# Designing a nanobody against actin-related protein 2/3 complex subunit 5

The target is actin-related protein 2/3 complex subunit 5.

Target sequence: MGLQGLSQPKPLYGSTHGRNMMAALQAALKNPPINTKNQAVKDRAESIVLKVLISFKANDIEKAVQSLDKNGVDLLMKYIYKGFESPSDNSSAVLLQWHEKALAAGGVGSIVRVLTARKTV

Starting nanobody, numbered sequentially rather than by an antibody scheme: QWQLVESGGGLVQAGGSLRLSCTASGFTFRYKTMGWYRQTAGNEREWVAFILPLGVSEYADSVKGRFTISRDNAKNTVYLQMNSLKPEDTAVYYCATIKSFFTGEISWGQGTPVTVSS

Backbone model:
């Protein structure tokens, strides 16, 4: 980081909007509500994450996915699929772009596990 | 109310082919992962194939190379083309979709029976 010698300052890691959205994404993925049984809390948390995802410009999505570690990509995929369960205004086209990039980075593993899940008795 | 209606099952000789169809309603089909499962008497349902909203598909090892899943979003329909059928493919085939990714809840069709005779 740190660019010197340029005649004009340029944003690092893209536009100011892109940097703000990337920070918002990382914050939203940091503490998921995985242990709550309160559905209203889960719904609110999921809505916040989905709003962040939908706010990304298309050309920032790949950079955002590439900035995540494996656990982050796995969690991102779960939120993308949550958005597919209940499509909302303007969300679906952006979520399909997120899906494409997350799939390229992390593969189909979490999807296969859901579809082939076998509970031990 | 979500509905999945399968058709195209029947009796076929080993080596033959069938095409199953599943028409969906009550949800936005183009954004759903769709799948096929099958069940023999006395056993749990087993996964056969899925297809993602953008068309990427995966198959159980037992059917790779013989079965092809496809989708037609304009008709809200998913297909399973089954070629080179074997008697062990005899089962009730179910269309399915993920209702909740976080809980793992699956929405099921009523099934279409397939019998492959030797």
């Amino acid at each position: 980081m740190g660019l010197q010698g340029l005649s004009q300052p340029k944003p690092l890691y893209g536009s100011t909007h892109g940097r703000n959205m990337m920070a918002a994404l990382q914050a939203a993925l940091k503490n998921p509500p995985i242990n709550t049984k309160n559905q209203a809390v889960k719904d609110r948390a999921e809505s916040i994450v989905l709003k962040v995802l939908i706010s990304f410009k298309a050309n920032d999505i790949e950079k955002a996915v590439q900035s995540l570690d494996k656990n982050g990509v796995d969690l991102l995929m779960k939120y993308i699929y949550k958005g597919f369960e209940s499509p909302s205004d303007n969300s679906s086209a952006v979520l399909l772009q997120w899906h494409e990039k997350a799939l390229a980075a992390g593969g189909v593993g979490s999807i296969v596990r859901v579809l082939t899940a076998r509970k031990t008795v | 109310q979500w509905q999945l209606v399968e058709s195209g099952g029947g009796l076929v000789q080993a080596g033959g082919s069938l095409r199953l169809s599943c028409t969906a309603s009550g949800f936005t089909f183009r954004y759903k992962t769709m799948g096929w499962y099958r069940q023999t008497a006395g056993n749990e349902r087993e996964w056969v194939a899925f297809i993602l909203p953008l068309g990427v598909s995966e198959y159980a090892d037992s059917v790779k190379g013989r079965f092809t899943i496809s989708r037609d979003n304009a008709k809200n329909t998913v297909y399973l083309q089954m070629n080179s059928l074997k008697p062990e493919d005899t089962a009730v085939y179910y269309c399915a979709t993920i209702k909740s990714f976080f809980t793992g809840e699956i929405s099921w069709g009523q099934g279409t029976p397939v019998t492959v005779s030797s």

Every structure and binding effect described here is computed, not measured.

## Step 1: F102I

F102I is predicted to impair binding. F102, in the binder's CDR3 loop, rests against target K78, Y79 and K82, while the isoleucine variant cannot be placed reliably. A flat ring may suit the tyrosine and the long lysine side chains better than a branched group does. The starting nanobody remains the working design.

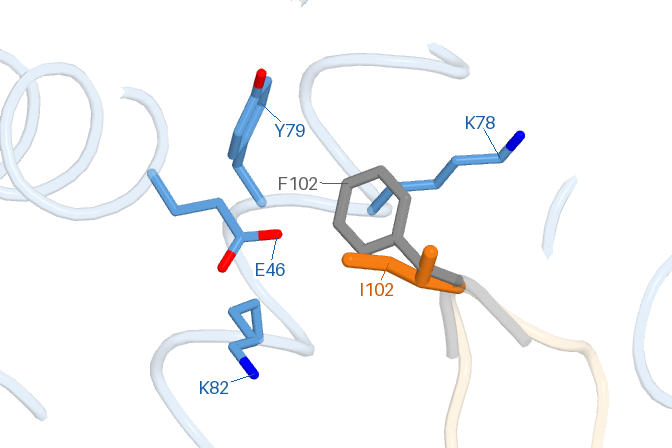
F102I, with the old side chain in gray, the new one in orange, and target E46, K78, Y79 and K82 in blue. Only one of the repeated predictions is pictured each time, with dashes for its possible hydrogen bonds; the text goes by what most predictions agree on, which may be fewer bonds.

## Step 2: F50N

F50N brings a large predicted loss and is dropped. This CDR2 phenylalanine covers target I111, V112 and L115, a hydrophobic patch on a helix. With asparagine, no dependable binding geometry emerges. A small polar amide is probably a poor cover for side chains that offer it no hydrogen bonds.

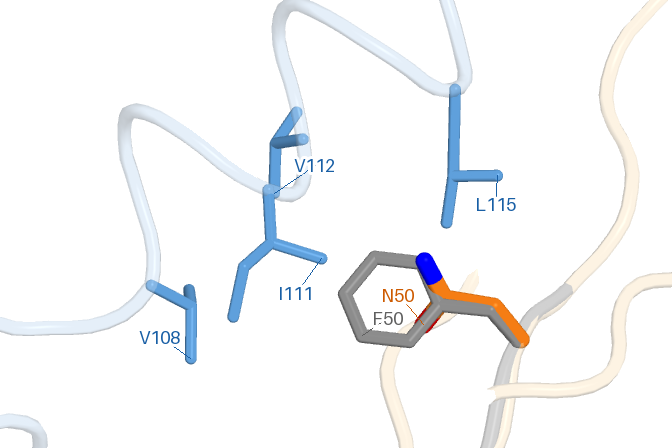
F50N laid onto the earlier design's pose, with target V108, I111, V112 and L115.

## Step 3: F102V

F102V is predicted to be harmful, so F102 stays. The variant's position on the target is uncertain, but valine is even shorter than isoleucine and plausibly cannot span target K78, Y79 and K82 as the ring does.

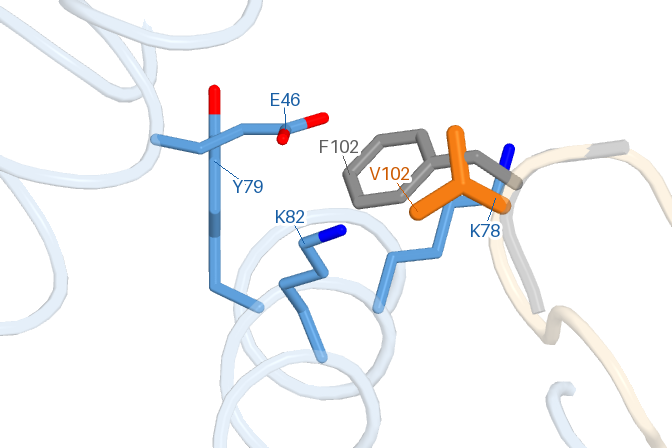
F102V beside target E46, K78, Y79 and K82.

## Step 4: F101K

F101K is predicted to impair binding severely and is set aside. In CDR3, F101 reaches across two helical stretches of the target, touching K78 and Y81 on one and S110, I111 and V114 on the other. The lysine variant has no trustworthy placement. Burying a positive charge on this largely nonpolar surface, next to target K78, is likely to be costly.

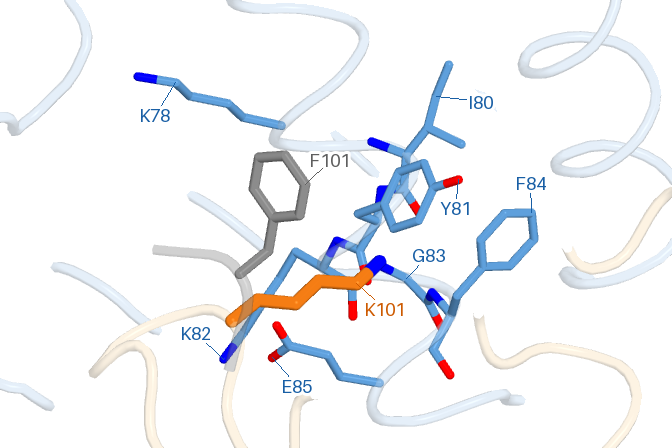
F101K laid onto the earlier design's pose, near target K78, Y81, K82 and E85.

## Step 5: F102Q

F102Q gives a predicted loss and is not kept. Glutamine could in principle hydrogen bond to target K78, Y79 or K82, but the modelled complex is too uncertain to tell. Polar groups seem to be no substitute for the broad packing surface of phenylalanine.

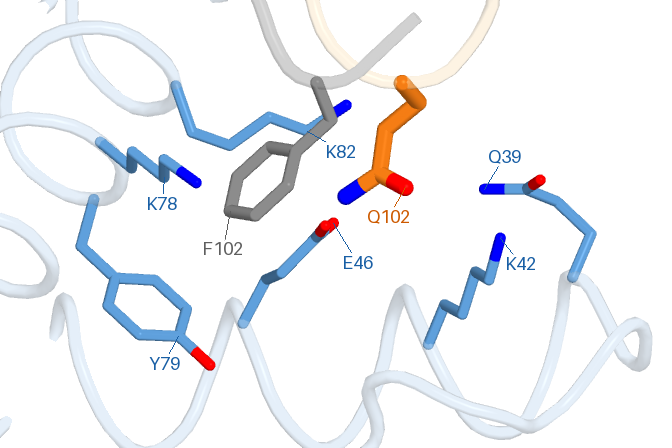
F102Q laid onto the earlier design's pose, near target E46, K78, Y79 and K82.

## Step 6: F101I

F101I is predicted to impair binding, though less than lysine at this position. Its contacts cannot be assigned with confidence. Staying hydrophobic may limit the damage, yet isoleucine probably lacks the shape to meet target Y81, I111 and V114 together. The binder keeps F101.

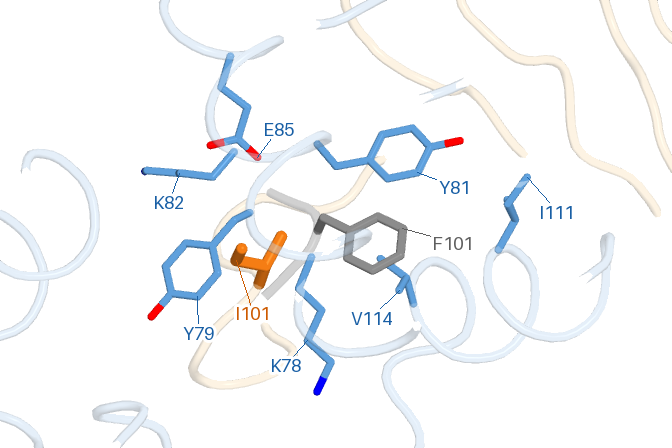
F101I among target K78, Y81, I111 and V114.

## Step 7: E58G

E58G is predicted to improve binding and enters the working design. The CDR2 glutamate lies against target V108, whereas glycine makes no lasting target contact. Elsewhere, binder W47 gains contact with target L115, binder P53 with target Y81, and binder L54 with target E100. Removing a charge from beside a valine may help directly, and it may also let the neighboring binder residues settle closer.

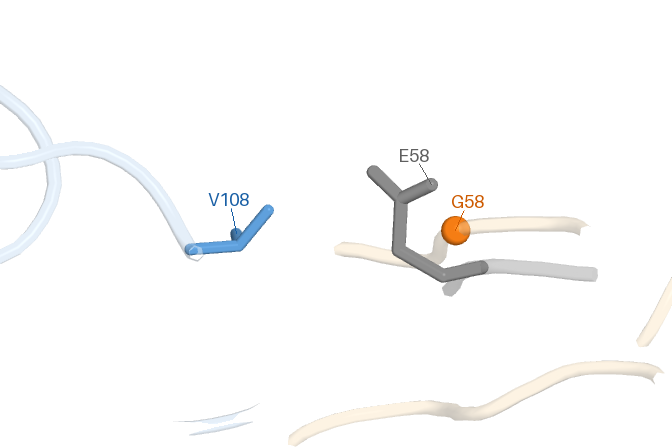
E58G next to target V108.

## Step 8: L54R

L54R produces a predicted loss, leaving the working design unchanged. The CDR2 leucine touches target L96, H99 and E100. Arginine might seem a natural partner for that glutamate, but there is no reliable structure to support a salt bridge. A compact nonpolar group may simply fit better beside target L96.

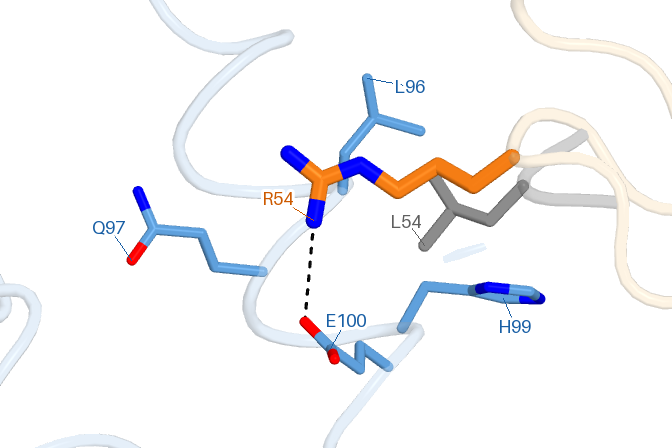
L54R with target L96, Q97, H99 and E100.

## Step 9: Y31R

Y31R is predicted to be harmful and is discarded. The CDR1 tyrosine lies against target F84, P87, S92 and L96. Arginine instead hydrogen bonds to the backbone of target E85, and the nanobody shifts. That glutamate also gains a salt bridge with binder K32 and a hydrogen bond with the backbone of binder T33.

Meanwhile, binder T28, W47 and F50 lose contact with target P87, T116 and V108, respectively. The new polar links apparently do not repay the lost packing.

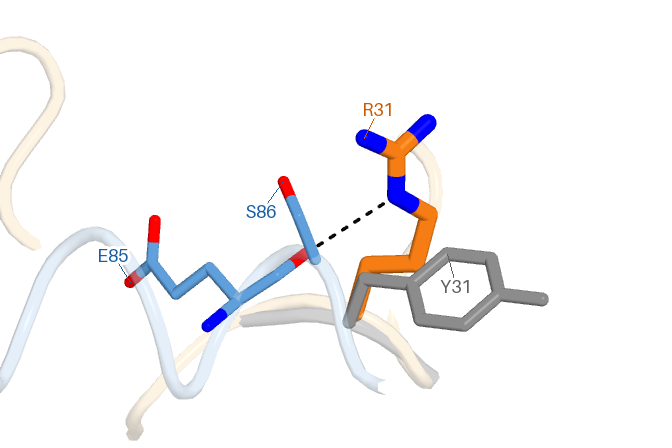
Y31R with target E85 and S86, the old binder laid onto the new pose.

## Step 10: F102E

For F102E, the predicted loss is large, and the ring stays. In the working design it touches target I34 as well as K78, Y79 and K82. The glutamate variant finds no convincing fit despite those lysines. Since the similarly sized glutamine costs less, the charge may add a penalty, perhaps through partial burial or repulsion from nearby target E46.

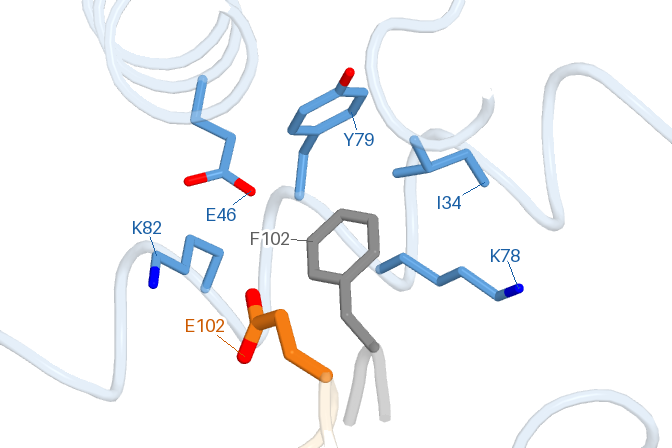
F102E laid onto the earlier design's pose, with target I34, E46, K78, Y79 and K82.

## Step 11: L52T

L52T yields a predicted gain and is carried forward. The CDR2 leucine contacts target H99, L103 and I111, while threonine keeps only H99. Binder W47 picks up target V112, binder F102 trades target K82 for L75, and binder T28 leaves target P87. The smaller side chain may let the whole surface seat better, though these mixed changes do not clearly explain the result.

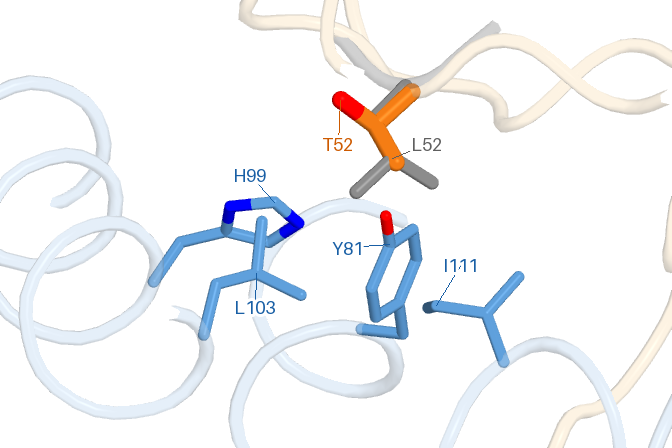
L52T among target Y81, H99, L103 and I111.

## Step 12: T33V

T33V is predicted to be helpful, and it joins the working design. The CDR1 threonine touches target Y81 and hydrogen bonds to it. Valine, with a methyl in place of the hydroxyl, gives up that bond but touches both Y81 and I111 of the target. Binder F101 also gains target M77. Nonpolar packing seems to be worth more here than the hydrogen bond.

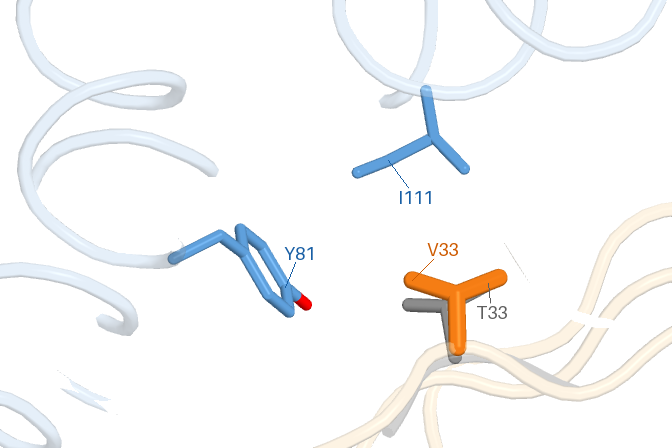
T33V beside target Y81 and I111.

## Step 13: Y31F

Y31F is predicted to be harmless, with no clear benefit, so the working design retains tyrosine. Phenylalanine meets the same target residues, F84, P87, S92 and L96, and binder F102 gains contact with target I34. Taken with the arginine result, this suggests that the ring matters and its hydroxyl is dispensable.

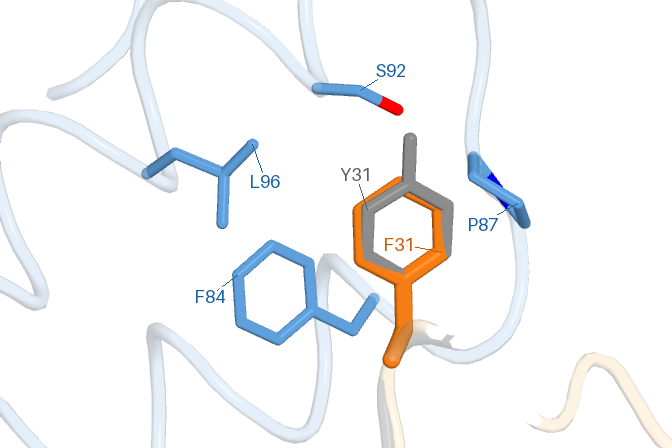
Y31F with target F84, P87, S92 and L96.

## Step 14: V33E

V33E causes a large predicted loss and is not adopted. Glutamate touches target Y81 and I111 just as valine does, so the partners alone do not explain it. The likely cost is stripping water from a carboxylate in nonpolar surroundings. That fits the predicted order at this position: valine, then threonine, then glutamate.

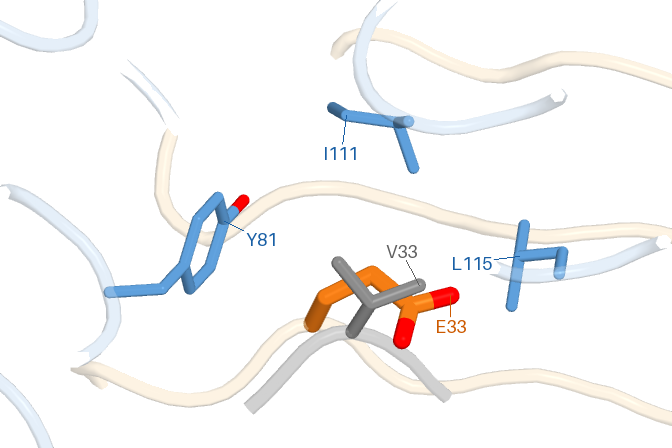
V33E near target Y81, I111 and L115.

## Step 15: L54H

L54H is predicted to impair binding sharply, so leucine stays. Histidine keeps the contacts with target L96 and E100 and adds hydrogen bonds to target H99 and the L96 backbone. However, binder P53 loses target Y81, and binder F101 loses target M77. Accommodating the polar ring may disturb packing elsewhere, and its hydrogen bonds may only replace ones made with water.

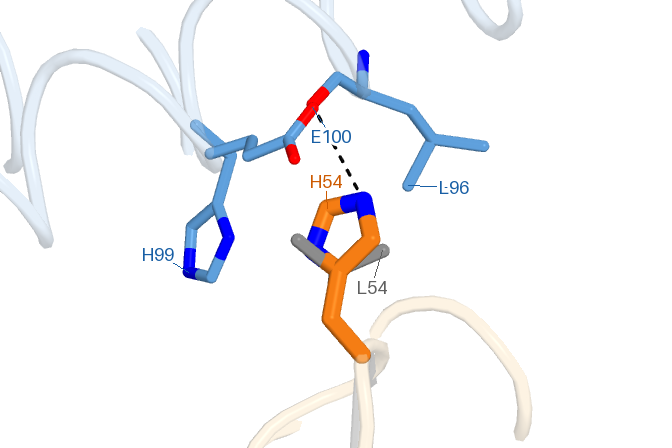
L54H beside target L96, H99 and E100.

## Step 16: F102P

F102P is predicted to be very harmful and is left behind. Phenylalanine now sits against target L75, K78 and Y79, while the proline variant's placement is unresolved. Besides removing the aromatic ring, proline restricts the backbone, which could distort CDR3 right beside binder F101.

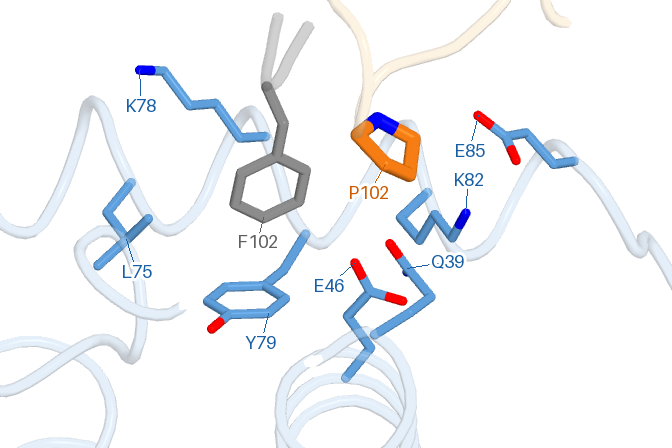
F102P laid onto the earlier design's pose, near target L75, K78, Y79 and K82.

## Step 17: L54V

L54V leaves predicted binding about the same, and the working design keeps leucine. Where leucine rests on target L96 and E100, valine only grazes L96 and H99. Binder F102 gains target I34, while binder F101 loses target M77. Close packing at position 54 seems less important than avoiding larger polar groups such as arginine and histidine.

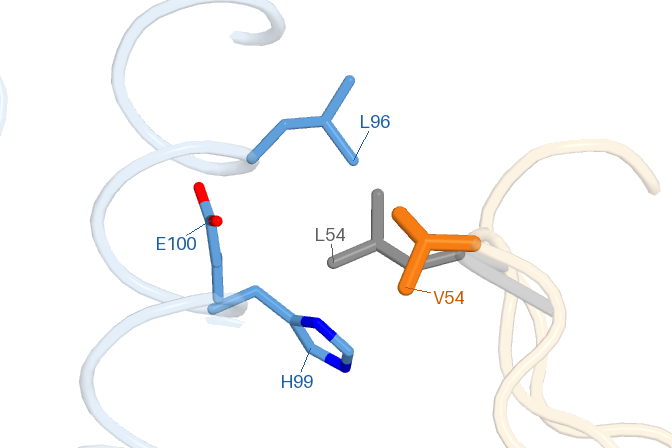
L54V with target L96, H99 and E100.

## Step 18: I98F

I98F results in a large predicted loss and is rejected. At this CDR3 position, both side chains contact target V114 and L115, but with phenylalanine, binder V33 loses target I111. The bulkier ring may prop the surfaces apart, although so small a change in contacts explains the outcome only in part.

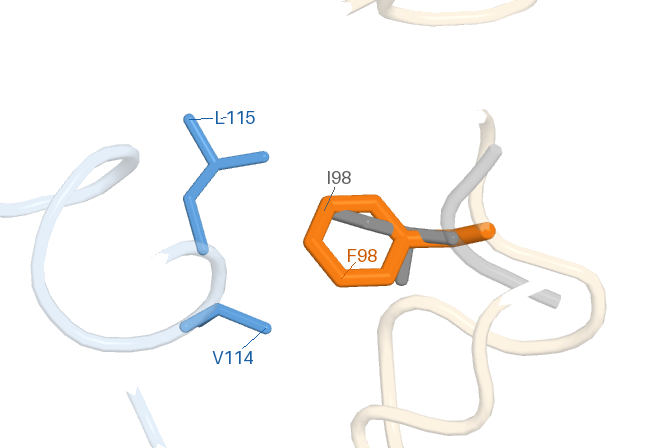
I98F next to target V114 and L115.

## The final design

The best design combines E58G + L52T + T33V. It shows a large predicted gain over the starting nanobody, and its interface is modelled with confidence.

Final sequence: QWQLVESGGGLVQAGGSLRLSCTASGFTFRYKVMGWYRQTAGNEREWVAFITPLGVSGYADSVKGRFTISRDNAKNTVYLQMNSLKPEDTAVYYCATIKSFFTGEISWGQGTPVTVSS

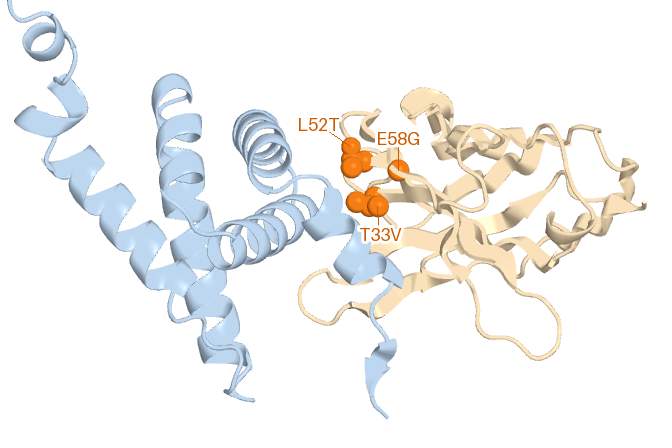
The whole final complex, with the target in pale blue, the binder in pale orange, and side chains that differ from the start as orange spheres.

## What this target wants from a binder

The predictions favor a well-fitted hydrophobic face against the target's helices. Phenylalanine is preferred over every replacement tried at three binder positions: F50 on target V108, I111, V112 and L115; F101 on target M77, K78, Y81, I111 and V114; and F102 on target L75, K78 and Y79. At binder position 31, either tyrosine or phenylalanine suits the patch around target F84 and P87.

Around those rings, the predictions favor modest side chains: valine at 33 against target Y81 and I111, threonine at 52, leucine or valine at 54, glycine at 58 and isoleucine at 98. The modelled framework also takes part, though no substitution tests it. Binder Y37 hydrogen bonds to the backbone of target L115, binder W47 covers target V112, L115 and T116, and binder E44 forms a salt bridge with target R118.

The predictions argue against charged residues such as those tried at binder positions 31, 33, 54, 101 and 102, and against asparagine at 50, histidine at 54, extra bulk at 98 and proline at 102. On this surface, they favor preserving nonpolar fit over adding hydrogen bonds or salt bridges at its expense.